Researcher: The target is a flagellar FlbD family protein from a Bacillota bacterium: MIKVHRLDGKDFYLNANLIETVEAVPDTLITLTTGRRLFVQETVSEVVGLATGFFAKVANHEWIGREP

The starting design is a 94-residue minibinder: SRRRRIRRLLRQFRRFFRAIAAGRIRFRIRPEEKGIARDILRPFLRALRAAGASDSEIERTAREGARDIAQEFPGLSRAEIERQGREVVREVLQ

Predicted starting complex, target first:
Amino acid sequence: MIKVHRLDGKDFYLNANLIETVEAVPDTLITLTTGRRLFVQETVSEVVGLATGFFAKVANHEWIGREP
Amino acid sequence: SRRRRIRRLLRQFRRFFRAIAAGRIRFRIRPEEKGIARDILRPFLRALRAAGASDSEIERTAREGARDIAQEFPGLSRAEIERQGREVVREVLQ
């Protein structure tokens, strides 16, 4: 989960795996694979950084795979 | 295991760029947003360093990542993207 902020300042947690599109219009719009759309305070670049941070953490997390 | 963690990180890094190249995830930046390469590379390179990756592996991953970023984000020059990659490497290795 990554934490973003809606335009009204409320916290919103989303699964970065569900992100389909992130674009500036002119606020940052995140479109999820579920069809859900949210405007957030973060820039597109900031959302990219949050998503890549999440993916790096997931890769380092052994409990997901349970591999020998 | 250090080697296993490094392999997982590299695989996830590759998966990320394959998803962008395939159009499964799209980031549309404005031309003035110039820090995208830094924002992509920093979390992965920091995670690789924390997992015990060598200096040369950090440098190689940064170069490969910069090439991939330049391919997917044509709004920035290749030289600038590569400069950001070197900047992140210096940050991570210090």

Where do they meet?

Modeller: The site combines a target strand, E20 to A24, with a helical surface running from V44 to E62. The binder's first two helices lie against that surface, and the loop between them follows the strand. All structures and outcomes here are computed, with nothing measured at the bench. Each mutant is compared with the parent sequence, meaning the best design so far.

Researcher: How do L9->F, R24->H and I25->V alter the way the binder recognises the target?

Modeller: Predicted recognition worsens sharply, and the mutant cannot be placed reliably. In the parent, L9 rests on target A56 and A59, I25 meets target I19, and R24 only grazes the site. A ring may be too bulky at position 9, but the three effects cannot be separated.

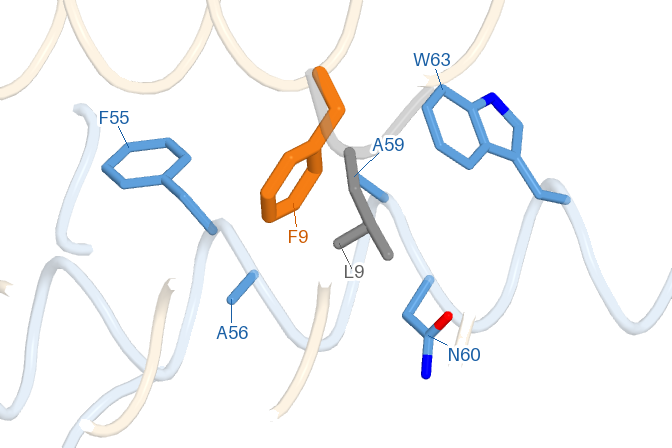
L9->F near target A56, A59 and N60, with the old side chain gray, the new one orange and target residues blue. Here and below, any dashes link polar atoms that lie close in one sampled model; the description keeps to bonds found in a majority of the models.

Researcher: Do Q12->L and F27->L give better affinity than the parent sequence has?

Modeller: No, predicted affinity is poorer, with an uncertain binding mode. Q12 lies against target F55 and A59, while F27 bridges strand and helix through target V22, V44 and V48. Leucine may fill that hydrophobic space less completely.

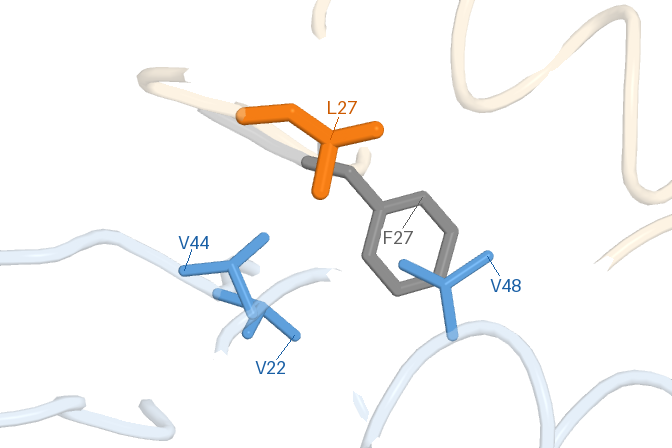
F27->L with target V22, V44 and V48.

Researcher: Rate R28->E with E33->G: helps, hurts, or neutral?

Modeller: It hurts badly in the prediction, leaving no dependable complex. R28 pairs its backbone with target V22 and lies against E23, which a glutamate could repel. E33 gives up the side chain that hydrogen-bonds to the target's S45 backbone.

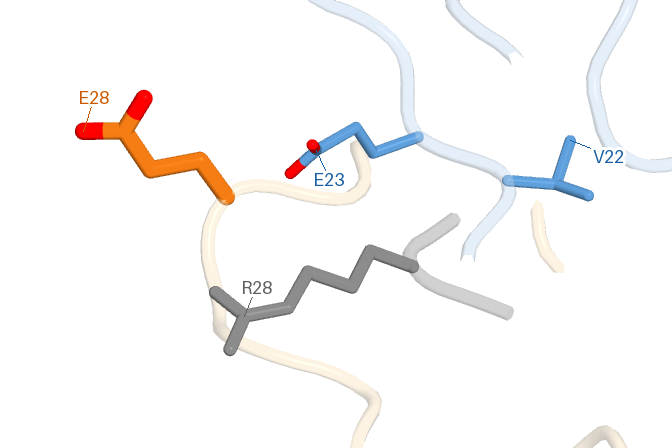
R28->E beside target V22 and E23, overlaid on the parent's pose.

Researcher: What do Q12->A, R30->E and E33->R do to recognition?

Modeller: It is predicted to be much worse, and the docking becomes unclear. The parent uses Q12 against target F55 and A59, R30 against A24, and E33 at S45. The two charge reversals could unsettle the loop, though neither is tested alone.

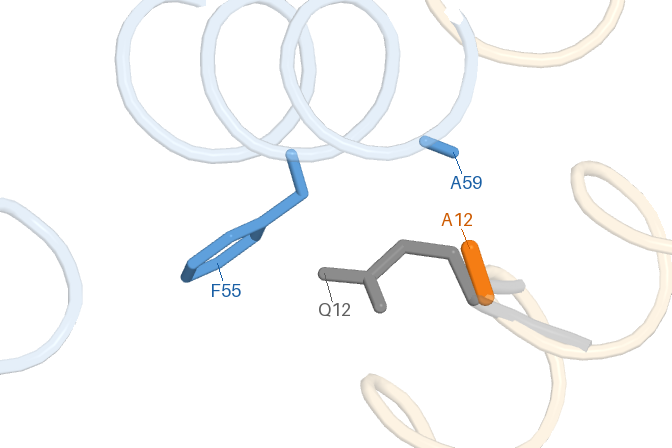
Q12->A near target F55 and A59, overlaid on the parent's pose.

Researcher: Does R5->H improve affinity?

Modeller: No, computed affinity falls and the placement is doubtful. R5, in the first helix, only brushes target N60 and E62, so its contacts explain little. Shorter, mostly neutral histidine may forfeit an attraction to E62.

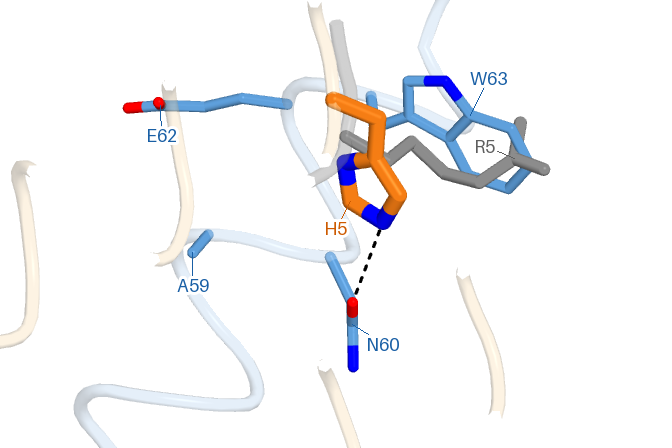
R5->H near target N60 and E62.

Researcher: Does F16->I with E33->L help or hurt?

Modeller: The prediction says it hurts greatly, with no trustworthy arrangement. F16 covers target T52 and F55, probably better than a smaller, branched isoleucine can. Leucine also cannot make E33's side-chain hydrogen bond.

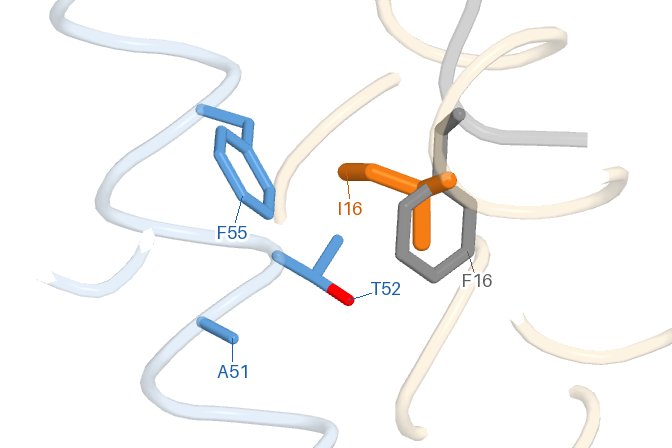
F16->I with target A51, T52 and F55.

Researcher: How does A50->Q affect recognition?

Modeller: Predicted recognition improves, so this becomes the parent sequence. A50, in the second helix, has no lasting target contact, whereas the longer glutamine just reaches target N60. Binder R28 also gains a backbone hydrogen bond to target A24. That is far from the replacement, suggesting a small shift in overall fit.

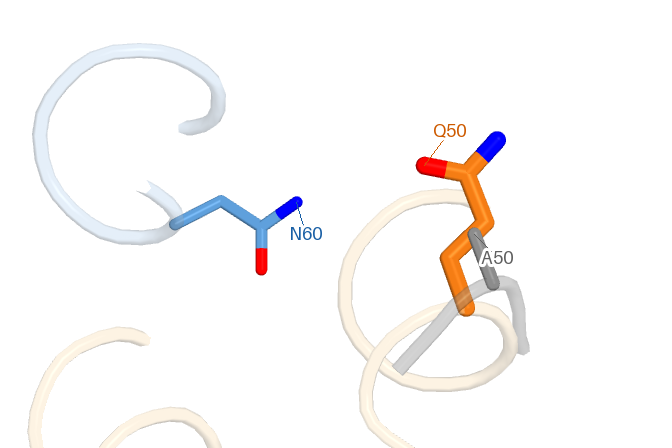
A50->Q with target N60.

Researcher: Is affinity better with P43->Y?

Modeller: No, it is expected to be far poorer, and no convincing complex forms. P43, in the second helix, sits against target T52 and G53. Glycine lets a partner helix approach closely, which likely suits compact proline and leaves little room for tyrosine.

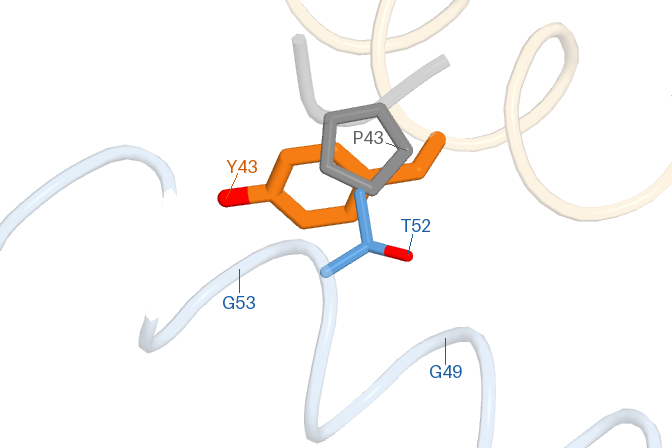
P43->Y with target G49, T52 and G53.

Researcher: How do you rate R24->L with F44->W?

Modeller: It hurts severely in the model, and the binding position is unresolved. R24 merely skims target E20, but F44 nestles among target T52, F55 and A56. An oversized indole is the more plausible cause.

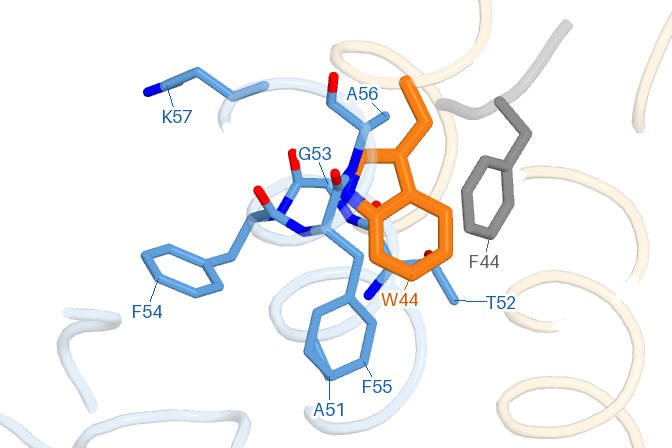
F44->W near target T52, F55 and A56, overlaid on the parent's pose.

Researcher: What happens to recognition with L9->A and F16->Q?

Modeller: Computed recognition drops steeply, without a reliable docking. Both replacements strip hydrophobic surface from the first helix, probably uncovering target A56 and A59 at position 9, and T52 and F55 at position 16.

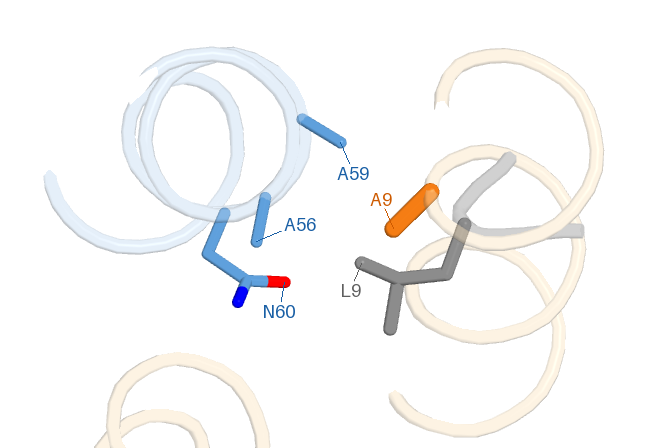
L9->A with target A56, A59 and N60.

Researcher: Do R26->E, E33->L and I40->L raise affinity?

Modeller: No, predicted affinity is much poorer and the geometry uncertain. R26 pairs with the target strand, hydrogen-bonds to T21 and forms a salt bridge with E20, where glutamate would bring like charges together. E33's bonds to the target's V44 and S45 backbones and I40's fit against V48 are also at stake.

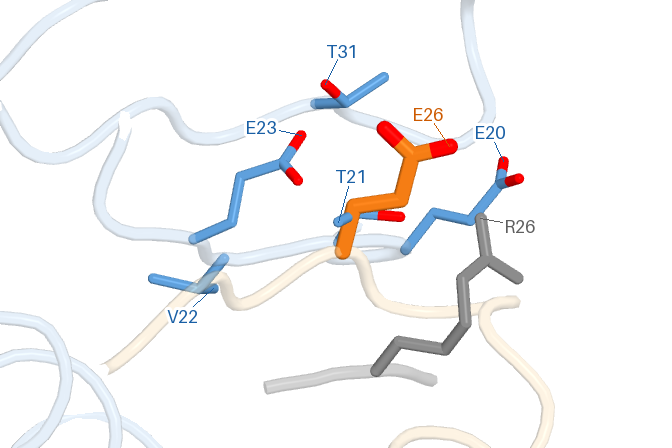
R26->E near target E20, T21 and V22, overlaid on the parent's pose.

Researcher: Is R28->K with R46->E helpful, harmful or neutral?

Modeller: It is predicted to help, and both carry forward. Lysine keeps the salt bridge to target E23 and the backbone pairing with V22, and now lies against T21. Position 46 has no persistent target contact either way. Several loop contacts with target A24, P26 and V44 disappear, so the contacts do not fully explain the gain.

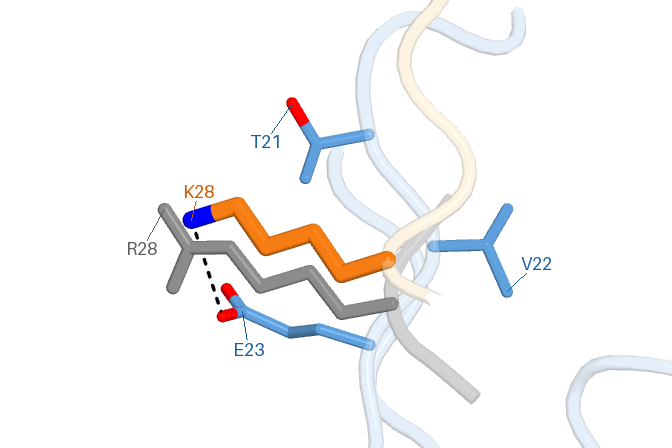
R28->K with target T21, V22 and E23.

Researcher: How do D39->N and F44->Y change recognition?

Modeller: It improves in the prediction, making this the parent sequence. N39 retains aspartate's hydrogen bonds to target S45 and T52, adds one to the S45 backbone, and contacts G49. Its amide can donate hydrogen bonds, which may be the advantage. Y44 holds target T52 and A56 but loses F55. Elsewhere, binder E33 and K34 gain bonds to target S45, R30 regains A24, and I36 leaves V48.

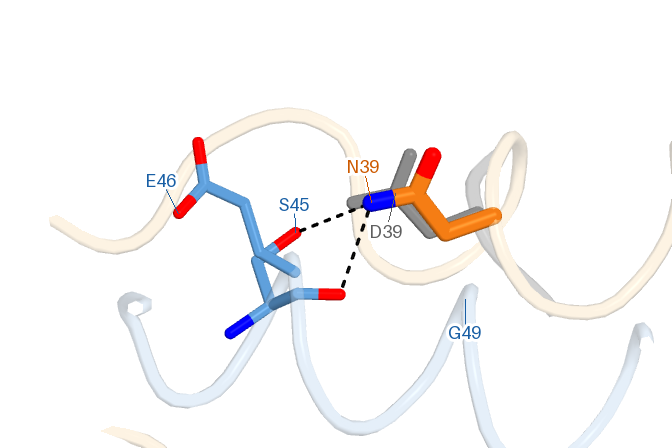
D39->N with target S45, E46 and G49.

Researcher: Do R8->F and P43->R give better affinity?

Modeller: No, modelled affinity is far lower, with no credible placement. R8 hydrogen-bonds to the backbones of target A59 and H61, which a phenyl ring cannot do. Arginine may also crowd P43's close approach to target T52 and G53.

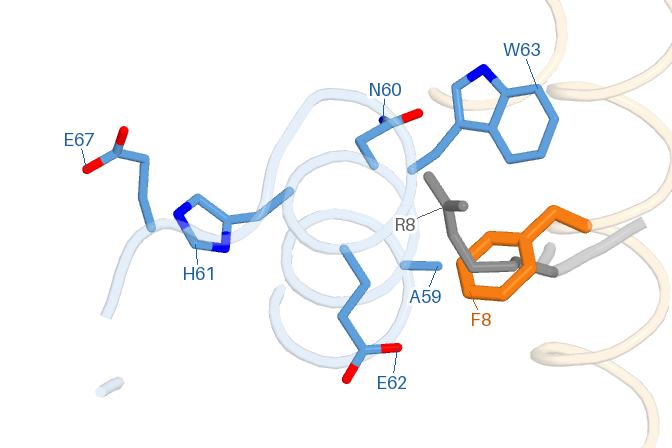
R8->F near target A59, N60 and H61.

Researcher: What is your rating for Q12->A, I25->L and Y44->F?

Modeller: They help, by prediction, and all enter the parent sequence. F44 recovers target F55, L25 keeps the contact with I19, and A12 largely withdraws from F55 and A59. No single replacement gets the credit, but glutamine at 12 appears dispensable, although Q12->A also featured in an earlier, poorer mutant.

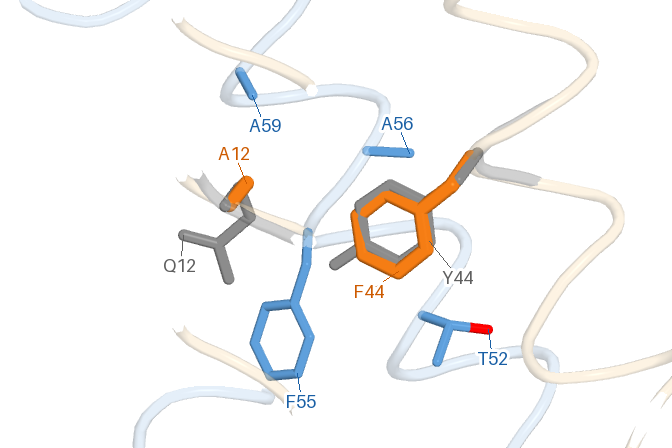
Y44->F and Q12->A with target T52, F55, A56 and A59.

Researcher: How does recognition respond to E33->F and A51->N?

Modeller: Predicted recognition improves, and both are kept. F33 trades a hydrogen bond to the target's S45 backbone for hydrophobic contact with V44. N51 hydrogen-bonds to target N60, which alanine scarcely reached. Either could drive the gain, and lost hydrogen bonding alone now seems a weak explanation for the earlier mutants at 33.

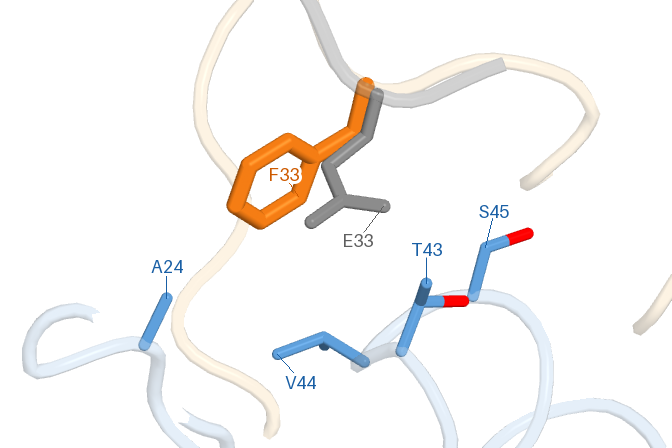
E33->F with target A24, V44 and S45.

Researcher: Is affinity higher with R8->F, N39->T and P43->D?

Modeller: No, it is predicted to be much lower, and the complex is ill-defined. R8's bonds to target A59 and H61 cannot persist, threonine may be too short to reproduce N39's bonds to S45, and aspartate would bring charge against T52 and G53.

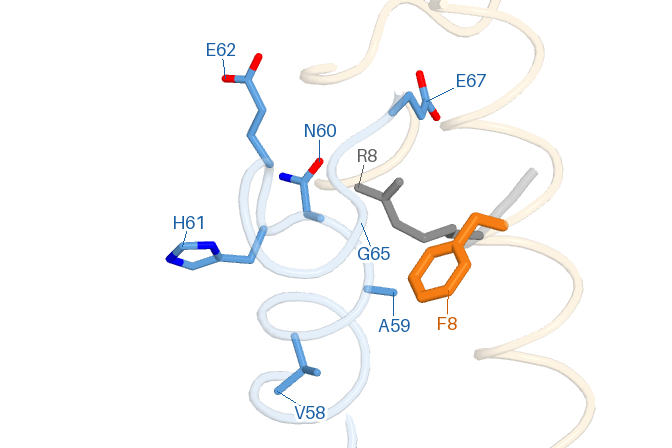
R8->F near target A59 and H61, overlaid on the parent's pose.

Researcher: Does K34->E help, hurt or do neither?

Modeller: It is about neutral in the model, so the parent keeps K34. This loop residue bonds to target S45 through its backbone, and glutamate does the same, which probably explains why reversing the charge matters little. Binder R8 gains some contact with target A59.

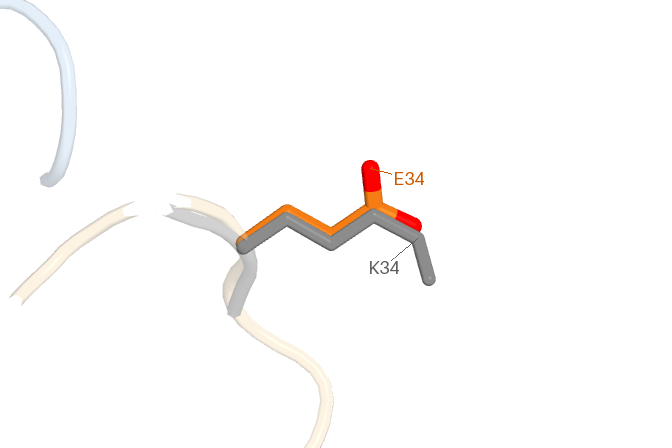
K34->E, with no target residue near enough to be drawn.

Researcher: What do L25->I and F44->I do to recognition?

Modeller: Computed recognition is much worse, with no dependable fit. L25 contacts target I19, as isoleucine did in earlier parents. Suspicion therefore falls on position 44, where isoleucine may not span target T52, F55 and A56.

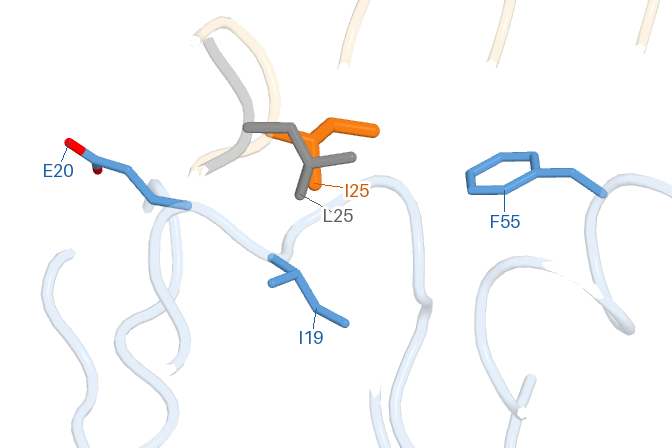
L25->I near target I19, E20 and F55.

Researcher: Which design is best overall?

Modeller: The one carrying Q12->A, I25->L, R28->K, E33->F, D39->N, R46->E, A50->Q and A51->N. It is predicted to bind far better than the start, with a confidently modelled interface: SRRRRIRRLLRAFRRFFRAIAAGRLRFKIRPEFKGIARNILRPFLEALRQNGASDSEIERTAREGARDIAQEFPGLSRAEIERQGREVVREVLQ

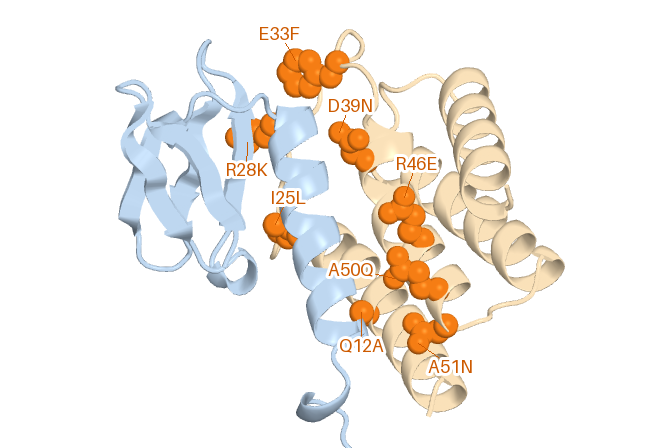
The final complex, with the target pale blue, the binder pale orange and side chains that differ from the start as orange spheres.

Researcher: What does this target want from a binder?

Modeller: The predictions favor well-fitted hydrophobic cover for the target helix: binder L9 against A56 and A59, F16 and F44 around T52 and F55, compact P43 at G53, and F27, F33 and I40 over V44 and V48.

Along the target strand, they favor backbone pairing, with L25 against I19 and positive R26 and K28 facing E20 and E23. Polar partners complete the site: binder N39 for target S45, N51 for N60, R8 for the A59 and H61 backbones, and R5 for E62. Glutamine at 50 is also favored, while position 34 accepts either charge.

The predictions argue against bulk at 43, histidine at 5, acids facing the acidic strand, smaller residues at 9, 16 and 27, and tryptophan or isoleucine at 44. Only the first two warnings rest on single replacements, and the others are inferred from combined ones.